# Fitting a minibinder to an anti-sigma factor antagonist

How can one small protein cover greasy side chains while also accommodating the charged and hydrogen-bonding groups beside them? That is the problem posed by this site on the anti-sigma factor antagonist from Clostridiales Family XVII. Incertae Sedis, where leucines and a phenylalanine lie among serines, acidic residues and arginines.

Target sequence: MTIVHAVQGKTILVALRGELDLKTADPLREALDALVDRYSDKHLTIDLTDVEFIDSSGLGVLLGRYRRLKPTGRHLSLTGVRPAVRSVLELAGLDAIIPITDAPKGRSESITP

Starting binder, 88 residues: MAKYQKLYNSLKSPDFAKLVKEMGLDTSAYDELIDYAAEKDPKVGKKIKRNAKKFEKYLKKKGVSEEETIINVIRFILAMIRFYLGNN

Computed backbone of the complex, before any changes:
């Protein structure tokens, strides 16, 4: 799992590369928590452009960060969500509580593998 | 449902997969949990059955092992039970 971030105004943009699964869930949770603590007044957007797989462990990380940010008036959103990952988010009902936005803005990288 | 209460309480725990393995659960657990959901609300039970089937197909298409698929689908079903039946 590769995790990079940039601060863009009132938002932390976090770009992920790899799979959101049991092996990556805890490191991802810890990295996100460190960022939202460091930038305590900013919203969080997770860019999933380079993520092709998410399982139930990864879904839990996203939900848990949503719930952690909500009491502080901060928002979580997802961008760059590939169709297969979007379908899984919809099956789990997370699309109803975590906004999924188009990625034309806030793309901090053009990664050609 | 009493059989699955410990698993339900462990949904967010890193120990969840270990508990599924210790209990020796297989795909028959899907039907037991879906039947529990359907007893509480038939529409929710139907939705969980449909969505769990689609999620299982997704995992298999991605090459997830049968053991990991079972763990994932059980976790998914329990999370949906909590989401739909805990909100009513």
């Amino acid at each position: 799992m590769t995790i990079v971030h940039a601060v863009q105004g009132k938002t932390i943009l976090v770009a992920l590369r790899g799979e959101l699964d049991l092996k990556t869930a805890d490191p991802l949770r810890e990295a996100l928590d460190a960022l939202v603590d460091r930038y305590s007044d900013k919203h969080l957007t997770i860019d999933l452009t380079d993520v092709e797989f998410i399982d139930s462990s990864g879904l839990g990380v996203l939900l848990g960060r949503y719930r952690r940010l909500k009491p502080t008036g901060r928002h979580l959103s997802l961008t760059g969500v590939r169709p297969a990952v979007r379908s899984v988010l919809e099956l789990a009902g997370l699309d109803a509580i975590i906004p999924i936005t188009d990625a034309p803005k806030g793309r901090s990288e053009s990664i050609t593998p | 449902m009493a059989k699955y209460q410990k698993l339900y309480n462990s949904l967010k725990s890193p120990d969840f997969a270990k508990l599924v393995k210790e209990m020796g659960l297989d795909t028959s657990a899907y039907d037991e949990l879906i039947d529990y959901a359907a007893e509480k609300d038939p529409k929710v039970g139907k939705k969980i059955k449909r969505n769990a089937k689609k999620f299982e197909k997704y995992l298999k298409k991605k090459g997830v092992s049968e053991e990991e698929t079972i763990i994932n689908v059980i976790r998914f079903i329990l999370a949906m039970i909590r989401f739909y039946l805990g909100n009513n």

All structures and binding outcomes here are computed predictions, not laboratory measurements. Each mutant carries one mutation in the binder and is compared with the baseline, the best design so far.

## 1. Position 80

Problem: Does tryptophan in place of Met80 reduce affinity for the target?

Solution: Yes, predicted affinity decreases. Met80, in binder helix 5, only grazes target Leu91, and the mutant cannot be placed reliably on the target. The bulky ring may not fit. Methionine stays.

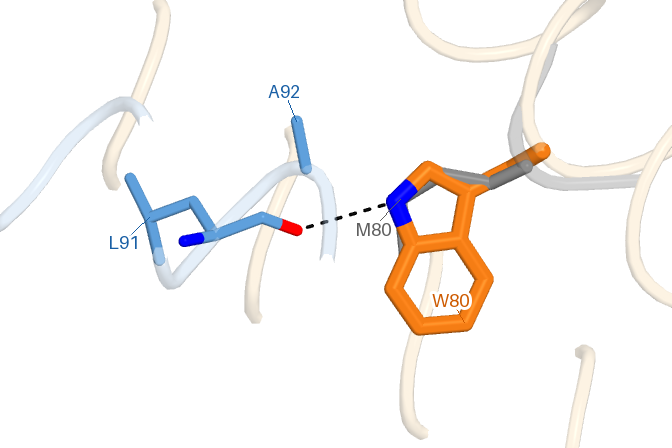
Tryptophan (orange) in place of binder Met80 (gray), with target Leu91 and Ala92 (blue). In every panel, a dashed line is a polar contact in that particular model; the description keeps to bonds found in a majority of the models.

## 2. Position 12

Problem: Is aspartate in place of Lys12 a help, a hindrance, or neither?

Solution: A help, by prediction. This loop lysine holds its positive charge near target Arg67, whereas aspartate forms a salt bridge with it. Turning repulsion into attraction probably explains the gain. Asp12 joins the baseline.

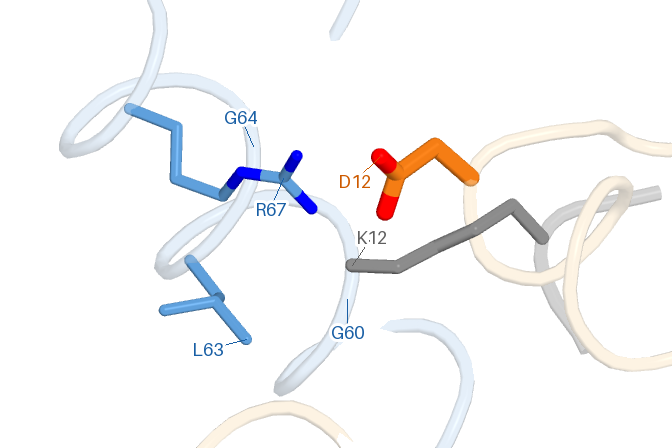
Aspartate in place of Lys12, with target Gly60, Leu63, Gly64 and Arg67.

## 3. Position 72

Problem: Does lysine in place of Asn72 leave the target bound more firmly?

Solution: No, far less firmly, as modelled. Asn72, in helix 5, rests against target Asp55 and hydrogen-bonds to target Ser56, including its backbone. The mutant has no dependable bound arrangement, perhaps because lysine cannot reproduce those short-range bonds. Asparagine stays.

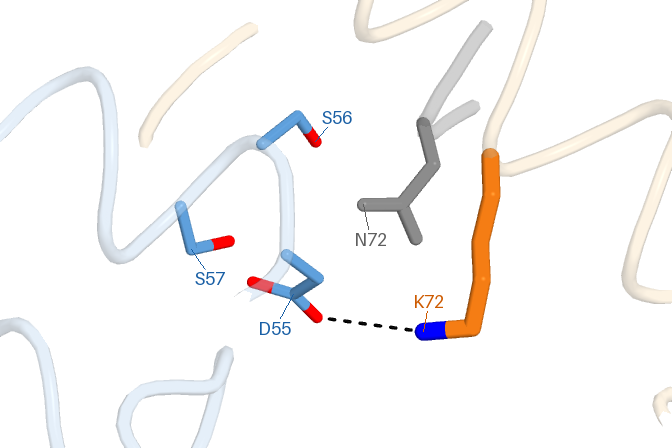
Lysine in place of Asn72, with target Asp55, Ser56 and Ser57.

## 4. Position 62

Problem: Does isoleucine in place of Lys62 lower affinity?

Solution: Yes, computed affinity falls sharply. Lys62, in helix 4, lies against target Phe53, while the mutant's placement is uncertain. Lysine's reach or charge may matter more than extra hydrophobicity, and it is kept.

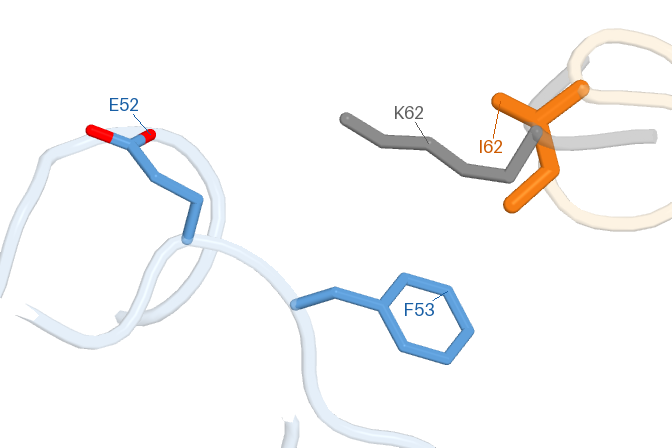
Isoleucine in place of Lys62, overlaid on the baseline's pose, with target Glu52 and Phe53.

## 5. Position 79

Problem: What is the verdict on isoleucine in place of Ala79?

Solution: A large help to predicted binding. Ala79, in helix 5, has no lasting target contact, but isoleucine reaches target Leu59, plausibly filling a hydrophobic gap. Binder Phe76 now meets that leucine too, and binder Asp12 gains salt bridges to target Arg29 and Arg65. Ile79 is carried forward.

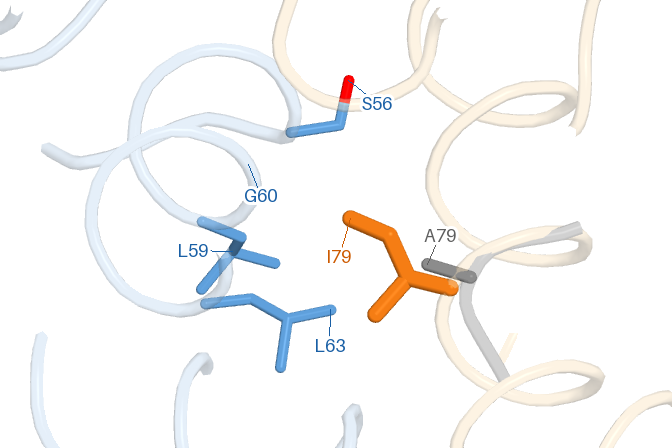
Isoleucine in place of Ala79, with target Ser56, Leu59, Gly60 and Leu63.

## 6. Position 12

Problem: Is the target held more firmly with glutamine in place of Asp12?

Solution: No, less firmly, by prediction. Aspartate forms salt bridges with target Arg29 and Arg65, whereas glutamine merely brushes target Arg29, Gly60 and Gly64. Polarity alone seems a poor substitute for negative charge in this loop. Aspartate stays.

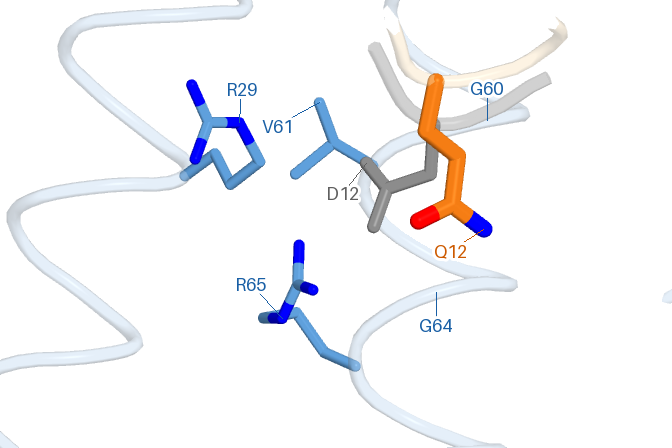
Glutamine in place of Asp12, with target Arg29, Gly60, Val61, Gly64 and Arg65.

## 7. Position 72

Problem: Does arginine in place of Asn72 reduce affinity?

Solution: Yes, predicted affinity drops steeply. Arginine gains a salt bridge to target Asp55, but of the hydrogen bonds to target Ser56, only the one from the binder's backbone survives. The charge pair apparently cannot repay that loss. Asparagine remains.

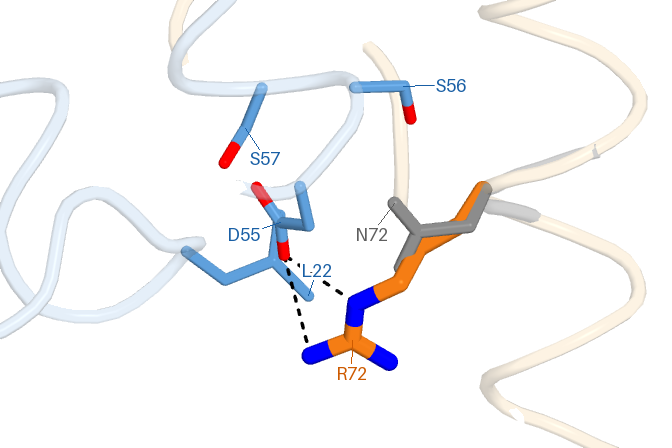
Arginine in place of Asn72, with target Leu22, Asp55, Ser56 and Ser57.

## 8. Position 75

Problem: Does tyrosine in place of Arg75 help, hinder, or do neither?

Solution: It greatly hinders modelled binding. Arg75, in helix 5, lies against target Ser56 and Ser57. Tyrosine keeps both contacts and adds target Leu22, but binder Asp12 loses its salt bridges, suggesting that the rigid ring shifts how the binder sits. Arginine stays.

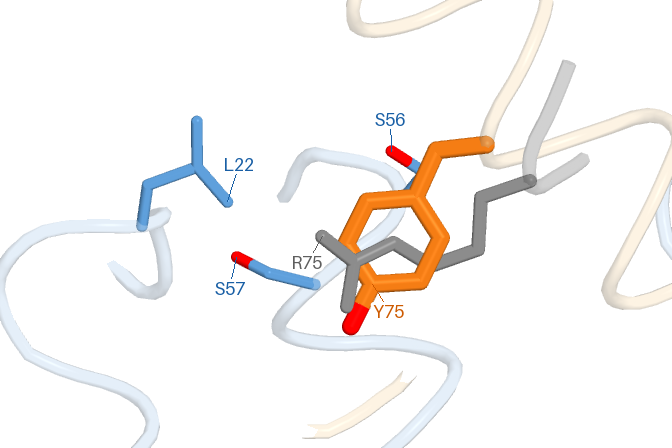
Tyrosine in place of Arg75, with target Leu22, Ser56 and Ser57.

## 9. Position 72

Problem: Does tyrosine in place of Asn72 give a firmer hold than the baseline?

Solution: No, the expected hold is far weaker. Asparagine's hydrogen bonds to target Ser56 give way to a complex with no reliable arrangement. Like lysine and arginine, tyrosine may be too large for this close polar fit. Asparagine is retained.

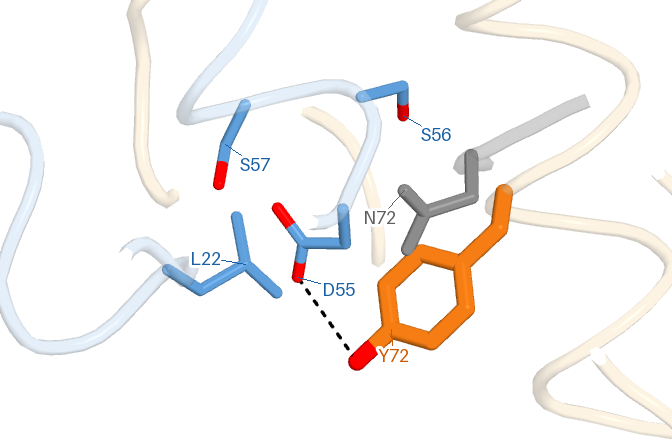
Tyrosine in place of Asn72, with target Leu22, Asp55, Ser56 and Ser57.

## 10. Position 11

Problem: Does valine in place of Leu11 cost any affinity?

Solution: No, predicted affinity seems steady. Either loop residue only skims target Gly60, so shortening the side chain probably removes little from the interface. The baseline keeps leucine.

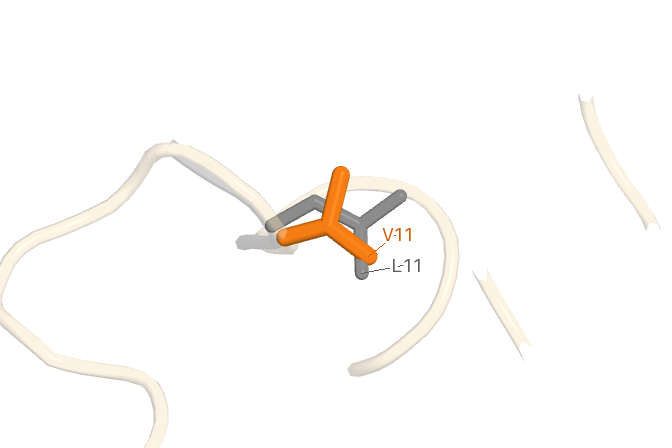
Valine in place of Leu11, with no target residue near enough to draw.

## 11. Position 14

Problem: Is lysine in place of Pro14 a help, a hindrance, or neither?

Solution: Neither, really, in the prediction. Both loop residues touch target Asp26, and lysine forms no salt bridge despite its opposite charge. Binder Asn88 gains contact with target Ile97 without evident benefit. Proline stays.

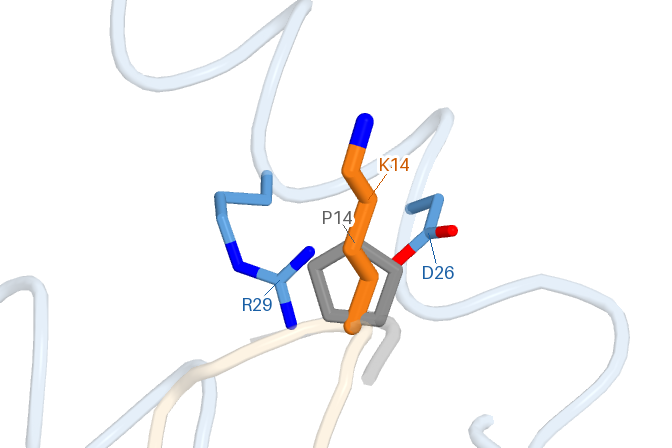
Lysine in place of Pro14, with target Asp26 and Arg29.

## 12. Position 51

Problem: Does tryptophan in place of Asn51 leave the target bound more firmly?

Solution: No, much less firmly, as computed. Asn51, in helix 4, touches target Leu91 and hydrogen-bonds to its backbone. Tryptophan lies against target Glu90 and Leu91 without that bond, and broader contact seems not to compensate. Asparagine stays.

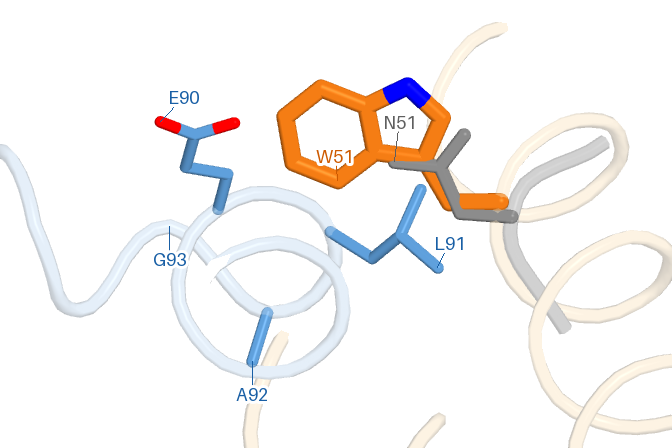
Tryptophan in place of Asn51, with target Glu90, Leu91, Ala92 and Gly93.

## 13. Position 64

Problem: Does tyrosine in place of Val64 reduce affinity?

Solution: No, predicted affinity increases. This loop valine scarcely reaches target Phe53. Tyrosine settles against target Phe53 and Asp55 and hydrogen-bonds to the latter, so a ring with a polar tip appears to suit both neighbours. Binder Lys62 also gains a salt bridge to target Glu19. Tyr64 enters the baseline.

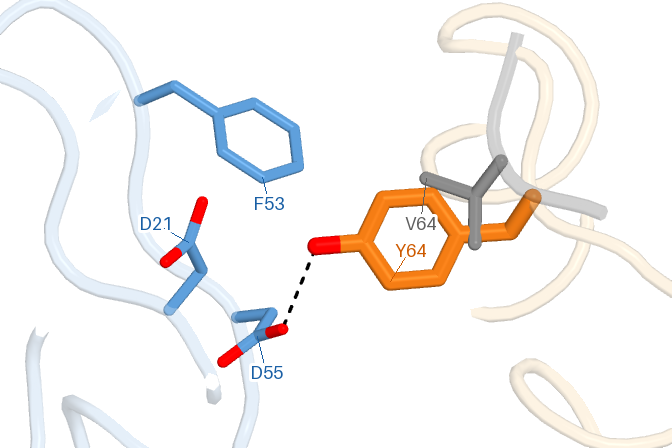
Tyrosine in place of Val64, with target Asp21, Phe53 and Asp55.

## 14. Position 80

Problem: What is the verdict on isoleucine in place of Met80?

Solution: Neither help nor hindrance is predicted. Both side chains meet target Ala92, although binder Phe76 loses contact with target Leu59 in the mutant. The position seems to tolerate a medium-sized hydrophobic residue better than tryptophan. Methionine remains.

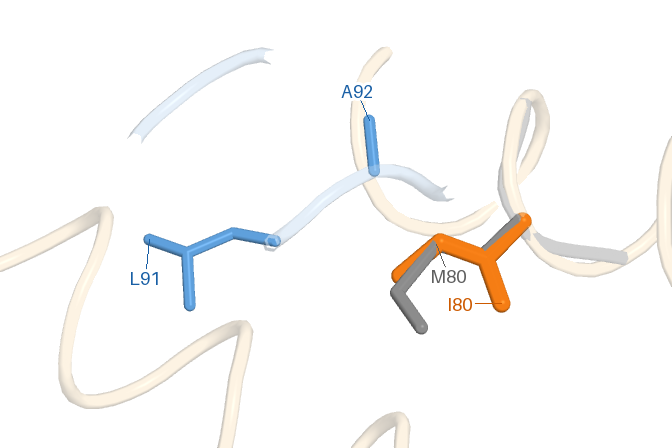
Isoleucine in place of Met80, with target Leu91 and Ala92.

## 15. Position 75

Problem: Is binding firmer with serine in place of Arg75?

Solution: No, it is predicted to be weaker. Arginine spans target Ser56 and Ser57, while serine hardly reaches the first, and binder Asp12 loses contact with target Gly60. Serine is probably too short to cover this surface. Arginine stays.

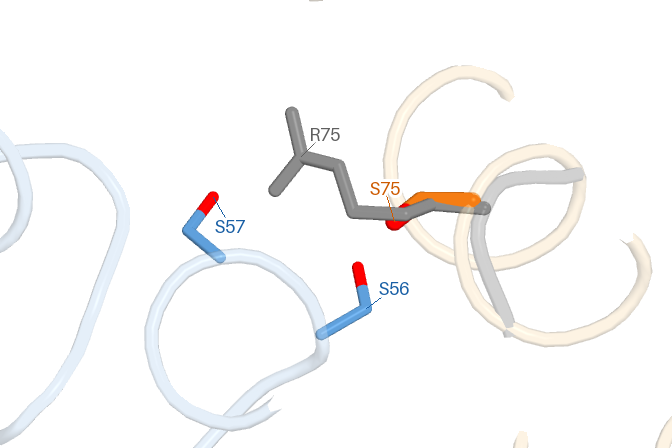
Serine in place of Arg75, with target Ser56 and Ser57.

## 16. Position 75

Problem: With Tyr64 now in the baseline, does tyrosine in place of Arg75 lower affinity?

Solution: Yes, modelled affinity again falls sharply. Contact with target Ser56 and Ser57 persists, but binder Asp12 loses its backbone hydrogen bond to target Arg29 and its contacts with target Gly60 and Gly64. Once more, the cost may arise elsewhere in the interface. Arginine is kept.

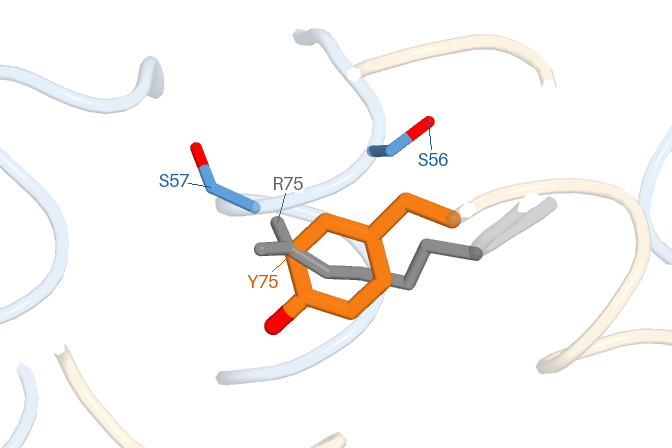
Tyrosine in place of Arg75, with target Ser56 and Ser57.

## 17. Position 14

Problem: Does asparagine in place of Pro14 help, hinder, or do neither?

Solution: Neither, by prediction. Proline lightly touches target Asp26 and Arg29, whereas asparagine rests against the first and hydrogen-bonds to the second. Binder Phe76 loses contact with target Leu59. Together with the lysine mutant, this suggests a tolerant loop position. Proline remains.

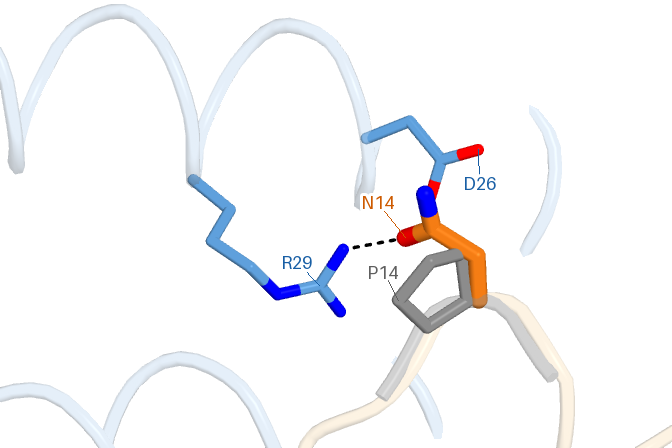
Asparagine in place of Pro14, with target Asp26 and Arg29.

## 18. Position 83

Problem: Does valine in place of Phe83 leave the target bound more firmly?

Solution: Yes, more firmly, as modelled. Phe83, in helix 5, contacts target Leu63, Gly93, Leu94 and Ile97, of which valine keeps only Gly93. Binder Tyr84 now reaches that glycine and binder Asn88 makes a backbone hydrogen bond to target Lys70, while binder Asp12 loses contact with target Gly60. A smaller side chain may let the helix end settle, though the contacts alone do not explain the gain. Val83 is kept.

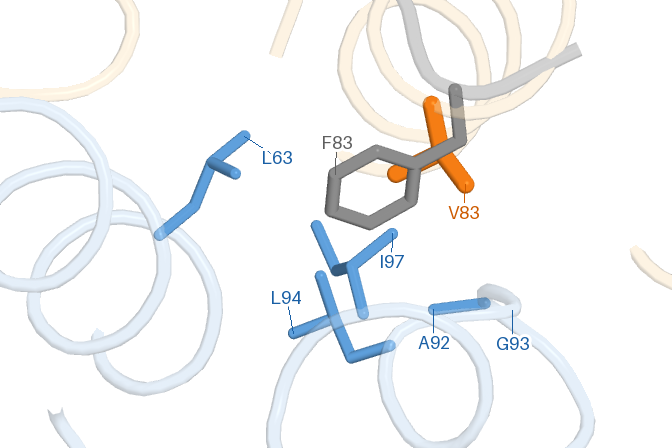
Valine in place of Phe83, with target Leu63, Ala92, Gly93, Leu94 and Ile97.

## The resulting design

The best design of the series carries Asp12, Tyr64, Ile79 and Val83. Its predicted binding is far better than the starting binder's, and its interface is modelled with confidence.

Final sequence: MAKYQKLYNSLDSPDFAKLVKEMGLDTSAYDELIDYAAEKDPKVGKKIKRNAKKFEKYLKKKGYSEEETIINVIRFILIMIRVYLGNN

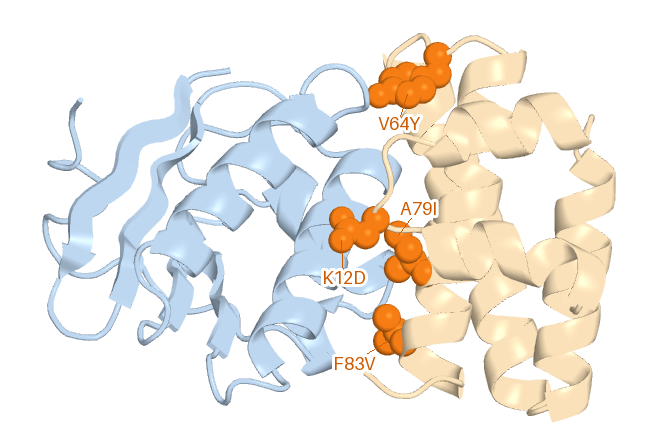
The whole final complex, with the target pale blue, the binder pale orange and side chains that differ from the start as orange spheres.

## What does this target want from a binder?

The predictions favor an interface carried mainly by binder helices 4 and 5, with hydrophobic side chains sized to their spaces. Binder Ile79 meets target Leu59 and Leu63, and binder Phe76 covers target Leu59, Leu91 and Ala92. Binder Phe55 and Tyr58 lie against target Val88, although none of these aromatic positions is tested by mutation. Methionine or isoleucine serves at binder position 80, and valine is preferred to phenylalanine at 83.

Around this packing, they favor specific polar partners. Compact binder asparagines at 51 and 72 hydrogen-bond to the target's Leu91 backbone and to its Asp55 and Ser56, respectively. A negative charge at binder position 12 pairs with target Arg29 and Arg65, and tyrosine at 64 suits target Phe53 and Asp55. Long, flexible, positively charged side chains fare best among those tried at binder positions 62 and 75, while 11 and 14 seem tolerant.

The predictions disfavor lysine or glutamine at binder position 12, tryptophan at 51 or 80, isoleucine at 62, larger residues at 72, and tyrosine or serine at 75. Added bulk is favored where it reaches unused target surface while leaving existing hydrogen bonds and neighbouring contacts intact.